Binder substitutions against a DUF6705 protein

The target is a DUF6705 domain-containing protein from Chryseobacterium.

Target sequence: MKNIIKSICFILVFITINNCNTQIHVSDPHIDKFTGTWKWGDNVNGLTLILKRENNIQPFKTDTNTLLDSLIGFHKINKNGQTTEDSTSYFNTNFNDKKQTCVGNSDNDDSNLLVLFMSHKGKGVRLKISFIDTTHIKITEVINREGARVIYPGQNPTDWSIDIPANIILTKQ

Starting binder: MKKRILNYNDNYFLVYLDEDGDPIMEPIKSEEELEDIILNASESSSSDEISKVDADDMSEKEILEFILSLPRA

Here is the predicted structure of the unmutated complex.
Amino acid sequence: MKNIIKSICFILVFITINNCNTQIHVSDPHIDKFTGTWKWGDNVNGLTLILKRENNIQPFKTDTNTLLDSLIGFHKINKNGQTTEDSTSYFNTNFNDKKQTCVGNSDNDDSNLLVLFMSHKGKGVRLKISFIDTTHIKITEVINREGARVIYPGQNPTDWSIDIPANIILTKQ
Amino acid sequence: MKKRILNYNDNYFLVYLDEDGDPIMEPIKSEEELEDIILNASESSSSDEISKVDADDMSEKEILEFILSLPRA
């Protein structure tokens, strides 16, 4: 049961399955408090997150047995007076429009901790976001979730820098 | 189009978005297949970069969220 079959390729492809005959719906009743528009900083150096709940996301087109309720989102980064990333104009779209740049859920062990994955500089990053109160959230950690690319002589490396500071407080607008 | 090799407990997956922006996650069934994928990417001069994702500390839910957040082409 746990040995070779703990092989995750089976888990991710087949496991949507506690039971082969049952649809799996991963829900999250703790994410609504993170919805809204959240800002830190200003037009010189700043971050905007627009987060909304979307239910019944089908992650893989070919897997009709798995549904996910998540926060999806959009972000805007200003650095040194320039907007370097901005998906916030798509705030009115849903998952099927494929415009979101953020997806996340509450932590399995702490419902006041949001684990948010964001597209940043062409790579995936993970944010950890603590709920402070109804008008304040705090980013406590930002890390790359992708490692070194396959690099051959003469290729330029990916920009692994992160333009989102850790330990910033965002205010609900 | 950027592709990713995701490793979860010594199991490897090729992860990418199809032409409609829908995520695809395919098991890599052997070391030979993995080497072929890497070799083919090295022969593509510009568009088929491959990165690595070490997912050993991620839950299955977190892996899905990561994949769903990936940049669109």

All structures and outcomes here are computed predictions, and none has been measured.

Round 1. The binder takes Phe13→Trp (strand 2), Met25→Asn (strand 3) and Lys61→His (helix 2). Phe13 contacts target Leu12, Met25 meets target Phe60, and Lys61 hydrogen-bonds to target Ser106 and Asn108. The variant is predicted to bind worse and is dropped. Asn25 still meets Phe60, but Trp13 only grazes the target and His61, perhaps too short, loses the hydrogen bonds.

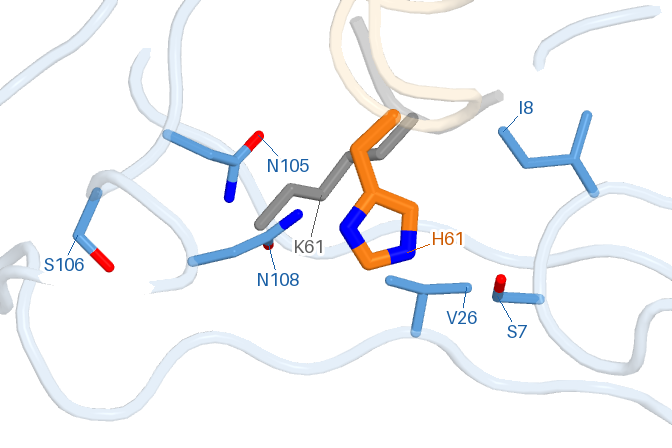
Binder Lys61→His near target Val26, Asn105, Ser106 and Asn108, with the old side chain gray, the new one orange and target residues blue. Only one of the repeated predictions is pictured each time, with dashes for its possible hydrogen bonds; the text follows the consensus of the predictions, so the two can differ.

Round 2. Met25→Ile changes the contact with target Phe60, and Glu65→Asp shortens a helix 2 residue lying against target Val103, Gly104, Asn105 and Phe117. If tested, the pair should come out ahead, so it becomes the working design. Ile25 adds target Ile15, while Asp65 hydrogen-bonds to target Ser70 and the Asn105 backbone. Either the extra packing or the polar fit could be responsible.

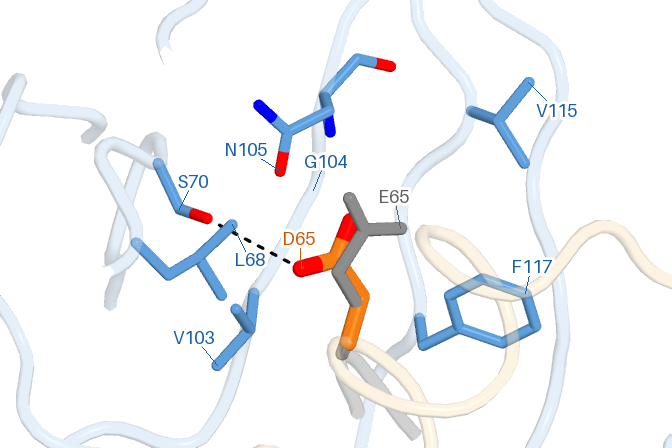
Glu65→Asp with target Ser70, Val103, Asn105 and Phe117.

Round 3. Phe66→Pro replaces a helix 2 ring touching target Phe117, Arg145 and Glu146; Leu70→Gln alters a loop residue grazing Glu146. Computationally, this binder compares very unfavorably with the working design and is discarded. It has no reliable placement on the target. Proline removes the ring and lacks the backbone NH a helix needs, making it the likelier cause.

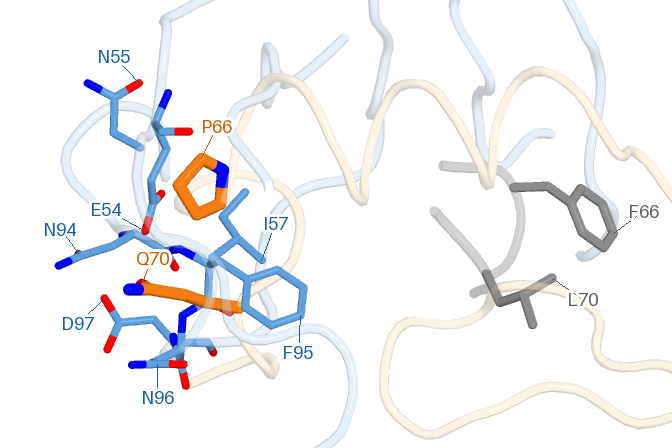
Phe66→Pro and Leu70→Gln laid onto the earlier design's pose, with target Asn94, Phe95 and Asn96.

Round 4. The substitutions are Lys52→Ile, Glu60→Asp and Asp65→Gln. Lys52, in strand 4, pairs with the backbone of target Gly147 and Ala148. In helix 2, Glu60 touches target Ile5, Ile8 and Cys9, and Asp65 bonds to target Ser70. Predicted affinity is sharply reduced, and the working design stands. The binder shifts, Asp60 meets target Phe10, and Gln65 loses Ser70. Ile52 gives up the strand pairing, which may matter most.

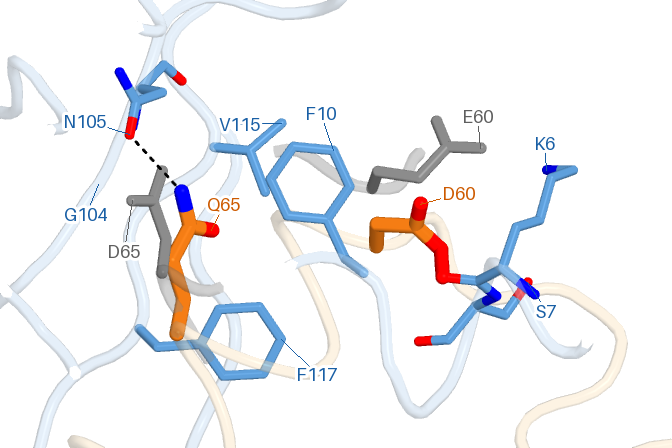
Asp65→Gln and Glu60→Asp with target Phe10, Asn105 and Phe117.

Round 5. This round combines Asp20→Ser, Ala41→Leu and Asp57→Glu. Loop residue Asp20 brushes target Lys61 and Lys98, Ala41 in helix 1 brushes target Tyr152, and loop residue Asp57 forms a salt bridge with target Arg145. Swapping these in should leave an about equally good binder, so the working design stays. Ser20 and Leu41 remain peripheral and Glu57 loses the bridge, which appears dispensable here.

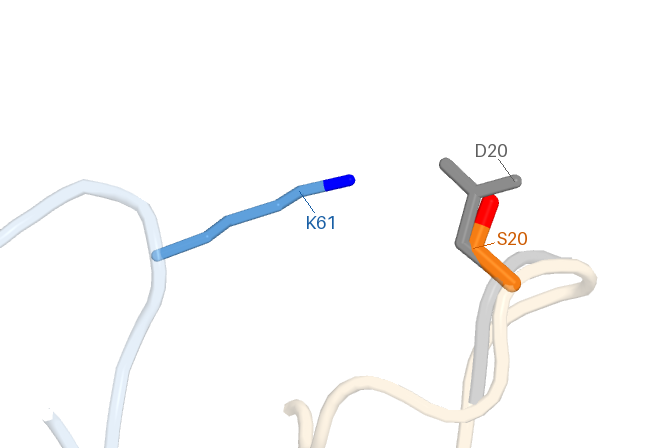
Asp20→Ser beside target Lys61.

Round 6. Asp22→Lys reverses a strand 3 charge paired with target Lys98. Ser47→His changes a loop residue near target Tyr152, and Ser51→Asp replaces strand 4's hydrogen bond partner for target Glu146. The variant is dropped, with far worse predicted binding. The model cannot place it convincingly. Repulsion is plausible, since Lys22 would face target lysines and Asp51 a glutamate.

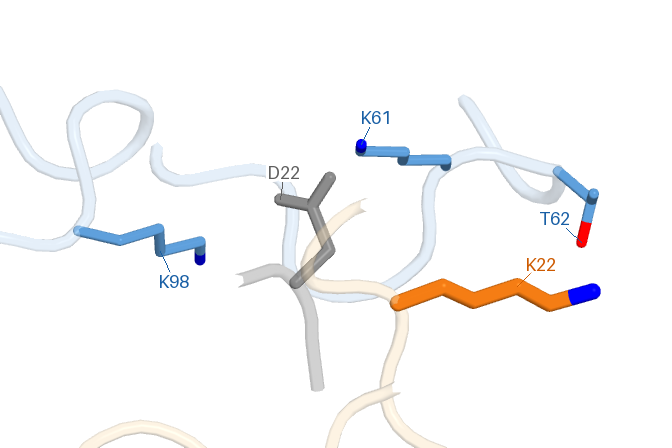
Asp22→Lys with target Lys61, Thr62 and Lys98.

Round 7. Ile50→Leu alters a strand 4 residue backbone-paired with target Val150, and Leu64→Ile a helix 2 residue touching target Ile8, Leu12 and Phe60. In a test, the pair should come out about level with the working design, which is retained. Leu50 moves to target Ile151 and Gln155, and Ile64 to target Pro59. The new contacts may simply offset the lost ones.

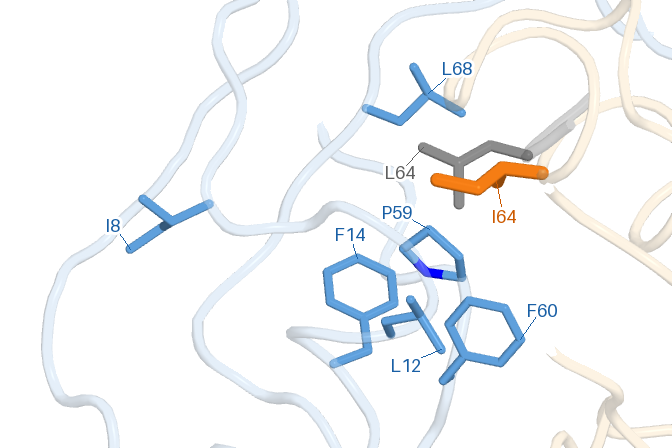
Leu64→Ile with target Ile8, Leu12, Pro59 and Phe60.

Round 8. Ile25→Leu comes with Phe66→Leu. Ile25 rests against target Ile15 and Phe60, and Phe66 against target Phe117, Arg145 and Glu146. The computed binding compares unfavorably with the working design, and neither is kept. Leu25 trades Ile15 for target Phe14, while Leu66 retains only Phe117, suggesting that leucine cannot cover the ring's surface.

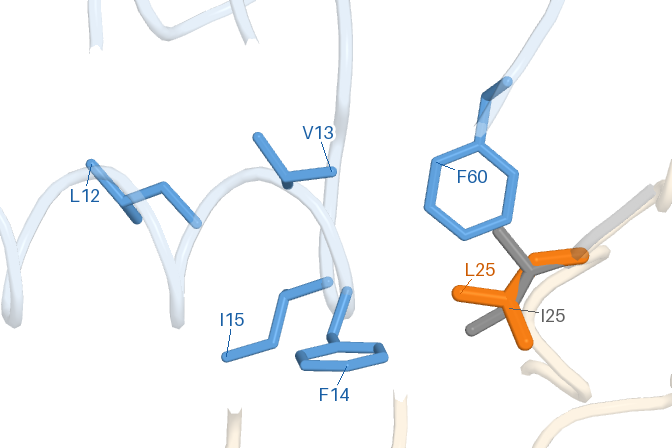
Ile25→Leu with target Phe14, Ile15 and Phe60.

Round 9. The binder takes Ser51→Trp, Lys52→Leu and Lys61→Arg. Ser51 bonds to target Glu146, Lys52 pairs with target Gly147 and Ala148, and Lys61 reaches target Asn105, Ser106 and Asn108. Predicted affinity improves, making this the working design. Trp51 spreads across target Lys123, Glu146, Arg149, Thr158 and Trp160. Leu52 keeps the pairing and nestles against Ala148. Arg61 hydrogen-bonds to target Ser70, Asn105 and the Asp69 backbone. The broad indole and the guanidinium's extra donors may both help, though neither is isolated.

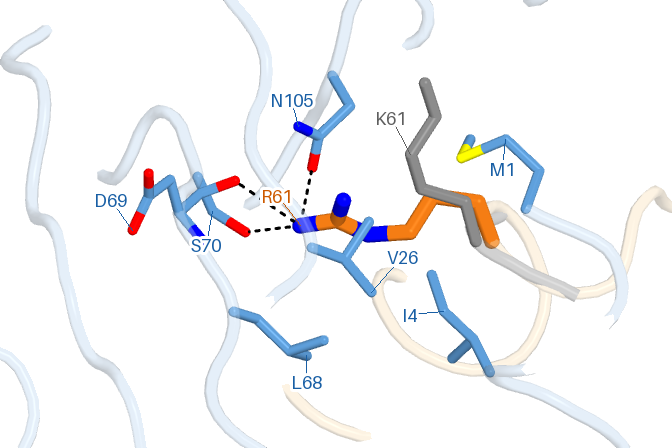
Lys61→Arg with target Asp69, Ser70 and Asn105.

Round 10. Glu49→Asp shortens strand 4's salt bridge partner for target Arg149. Ser69→Val changes a helix 2 residue touching target Val103, Phe117 and Ser119. Swapping in both should give a stronger binder, and they enter the working design. The pose shifts, Asp49 keeps the bridge, and Val69 adds packing with target Cys102, Met118 and Ser119. Valine probably fills this largely nonpolar patch better.

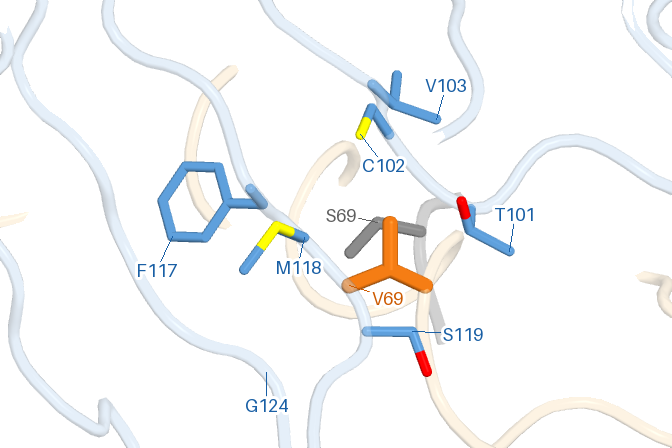
Ser69→Val with target Cys102, Val103, Phe117, Met118 and Ser119.

Round 11. Glu62→Arg and Leu64→Ile both fall in helix 2. Glu62 lies against target Val115 and Phe117, near the like charge of target Asp107, while Leu64 touches target Pro59 and Phe60. The variant is predicted to bind far worse and is dropped. No dependable complex emerges. Ile64 was tolerated in round 7, so suspicion falls on Arg62, despite its seemingly suitable charge.

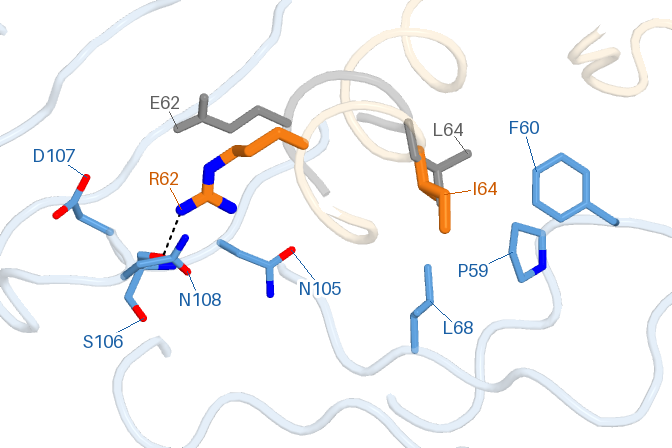
Glu62→Arg and Leu64→Ile with target Pro59, Phe60 and Asp107.

Round 12. The substitutions are Ala41→Gly, Asp49→Lys and Phe66→Leu. Ala41 touches target Val150, Asp49 bridges to target Arg149, and Phe66 covers target Phe117, Gly124, Arg145 and Glu146. If tested, this should come out far behind the working design, which stays. The binder shifts, Gly41 loses contact, Lys49 forfeits the bridge, and Leu66 again holds only Phe117. These losses probably add up.

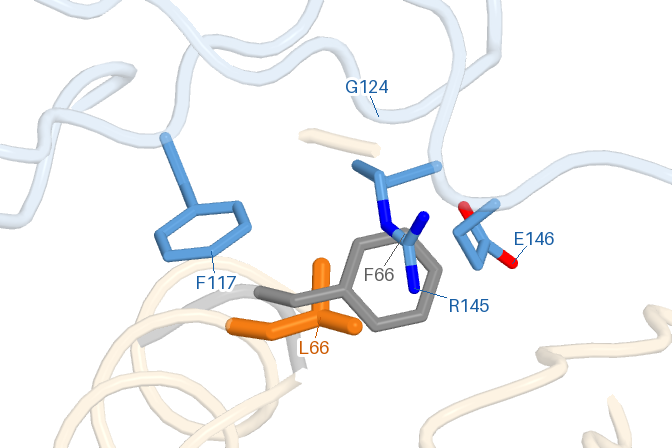
Phe66→Leu with target Phe117, Gly124, Arg145 and Glu146.

Round 13. Ala41→Met enlarges the residue against target Val150, and Leu52→Asp puts a charge where strand 4 meets target Gly147 and Ala148. Computationally, the pair binds very unfavorably beside the working design and is set aside. Met41 merely skims target Tyr152. Asp52 loses Ala148 and takes over Arg149 from binder Asp49, so its salt bridge may add little while the strand pairing weakens.

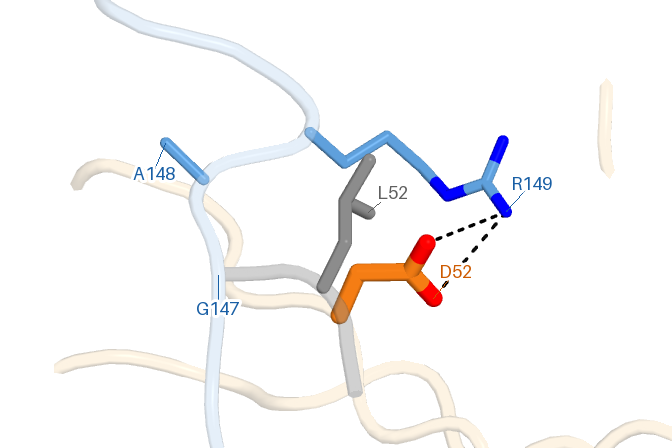
Leu52→Asp with target Gly147, Ala148 and Arg149.

Round 14. Asp20→Trp, Ile50→Tyr and Val69→Thr come together. Asp20 now bridges to target Lys61, Ile50 pairs with target Val150, and Val69 sits among target Cys102, Val103 and Phe117 to Ser119. Predicted affinity is reduced, and none is carried forward. Tyr50 preserves the pairing, but Trp20 loses the bridge and Thr69 loses Cys102. A hydroxyl may suit position 69 poorly, consistent with the earlier serine.

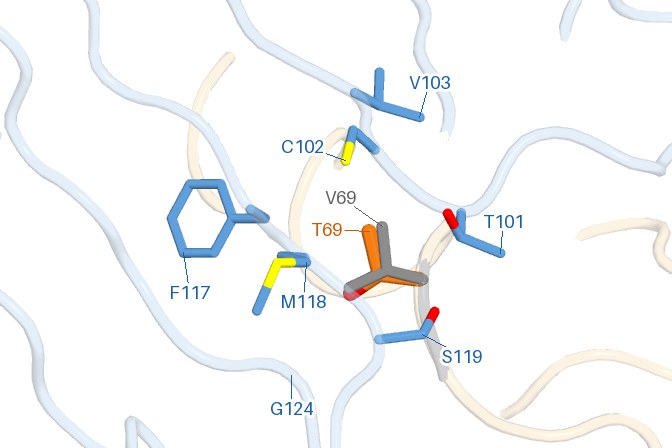
Val69→Thr with target Cys102, Val103, Phe117 and Met118.

Round 15. Glu43→Asp shortens a helix 1 residue grazing target Pro153, and Glu62→Met removes the charge beside target Val115, Phe117 and Asp107. These swaps are expected to leave a much weaker binder, so the working design holds. The model settles on no trustworthy arrangement. Glu43 is peripheral, which points again to position 62.

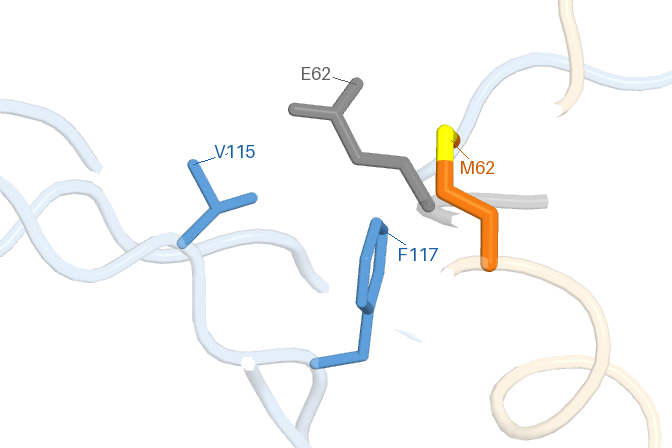
Glu62→Met with target Val115 and Phe117.

Round 16. Ser42→Leu changes a helix 1 residue skirting target Val150 to Pro153, and Glu62→Phe offers a ring to target Val115 and Phe117. The variant is dropped, being predicted to bind far worse. Its position on the target is again uncertain. Every replacement of Glu62 has ended this way, always alongside another substitution, and the contacts do not explain why.

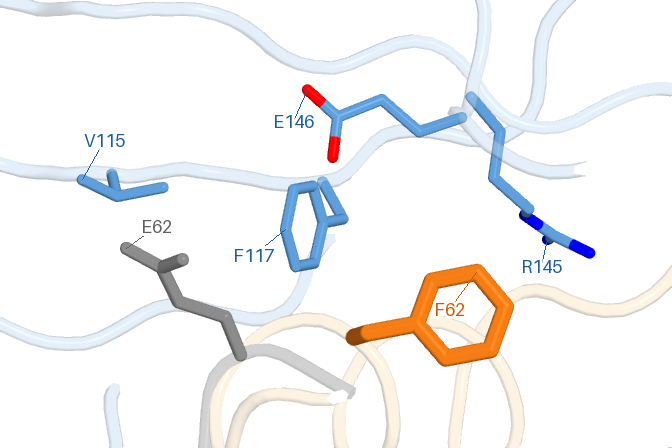
Glu62→Phe with target Val115, Phe117, Arg145 and Glu146.

The best design comes from round 10 and carries Met25→Ile, Glu49→Asp, Ser51→Trp, Lys52→Leu, Lys61→Arg, Glu65→Asp and Ser69→Val. It is predicted to bind far better than the start, with a confidently modelled interface.

Final binder: MKKRILNYNDNYFLVYLDEDGDPIIEPIKSEEELEDIILNASESSSSDDIWLVDADDMSEREILDFILVLPRA

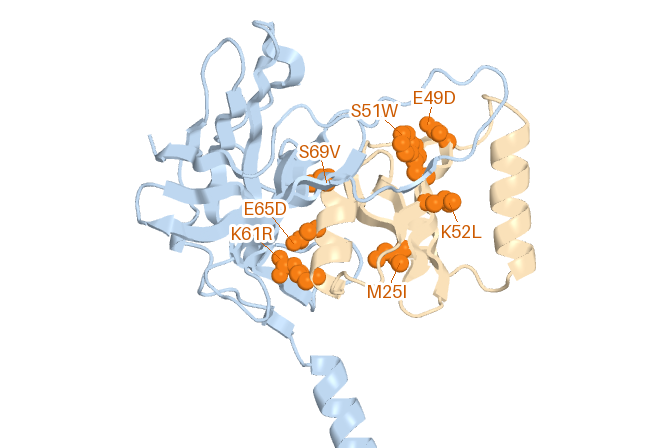
The final complex, with the target pale blue, the binder pale orange and side chains that differ from the start as orange spheres.

The predictions favor a binder that grips through helix 2 and strand 4, although no substitution was examined alone. Against the target's Val103 and Phe117 face, the helix does best with aromatic Phe66, small nonpolar Val69, short acidic Asp65 and Glu62 left in place. Arg61 supplies long-reaching hydrogen bond donors beside them. The strand should keep its backbone pairing with target Gly147, Ala148 and Val150, with a broad ring at 51, leucine at 52 and an acid at 49 for target Arg149. On strand 3, the predictions favor nonpolar Ile25 against target Phe60 and acidic Asp22 facing target Lys61 and Lys98. They argue against positive charge at 22 or 49, acids at 51 or 52, proline or leucine at 66, and replacing Glu62.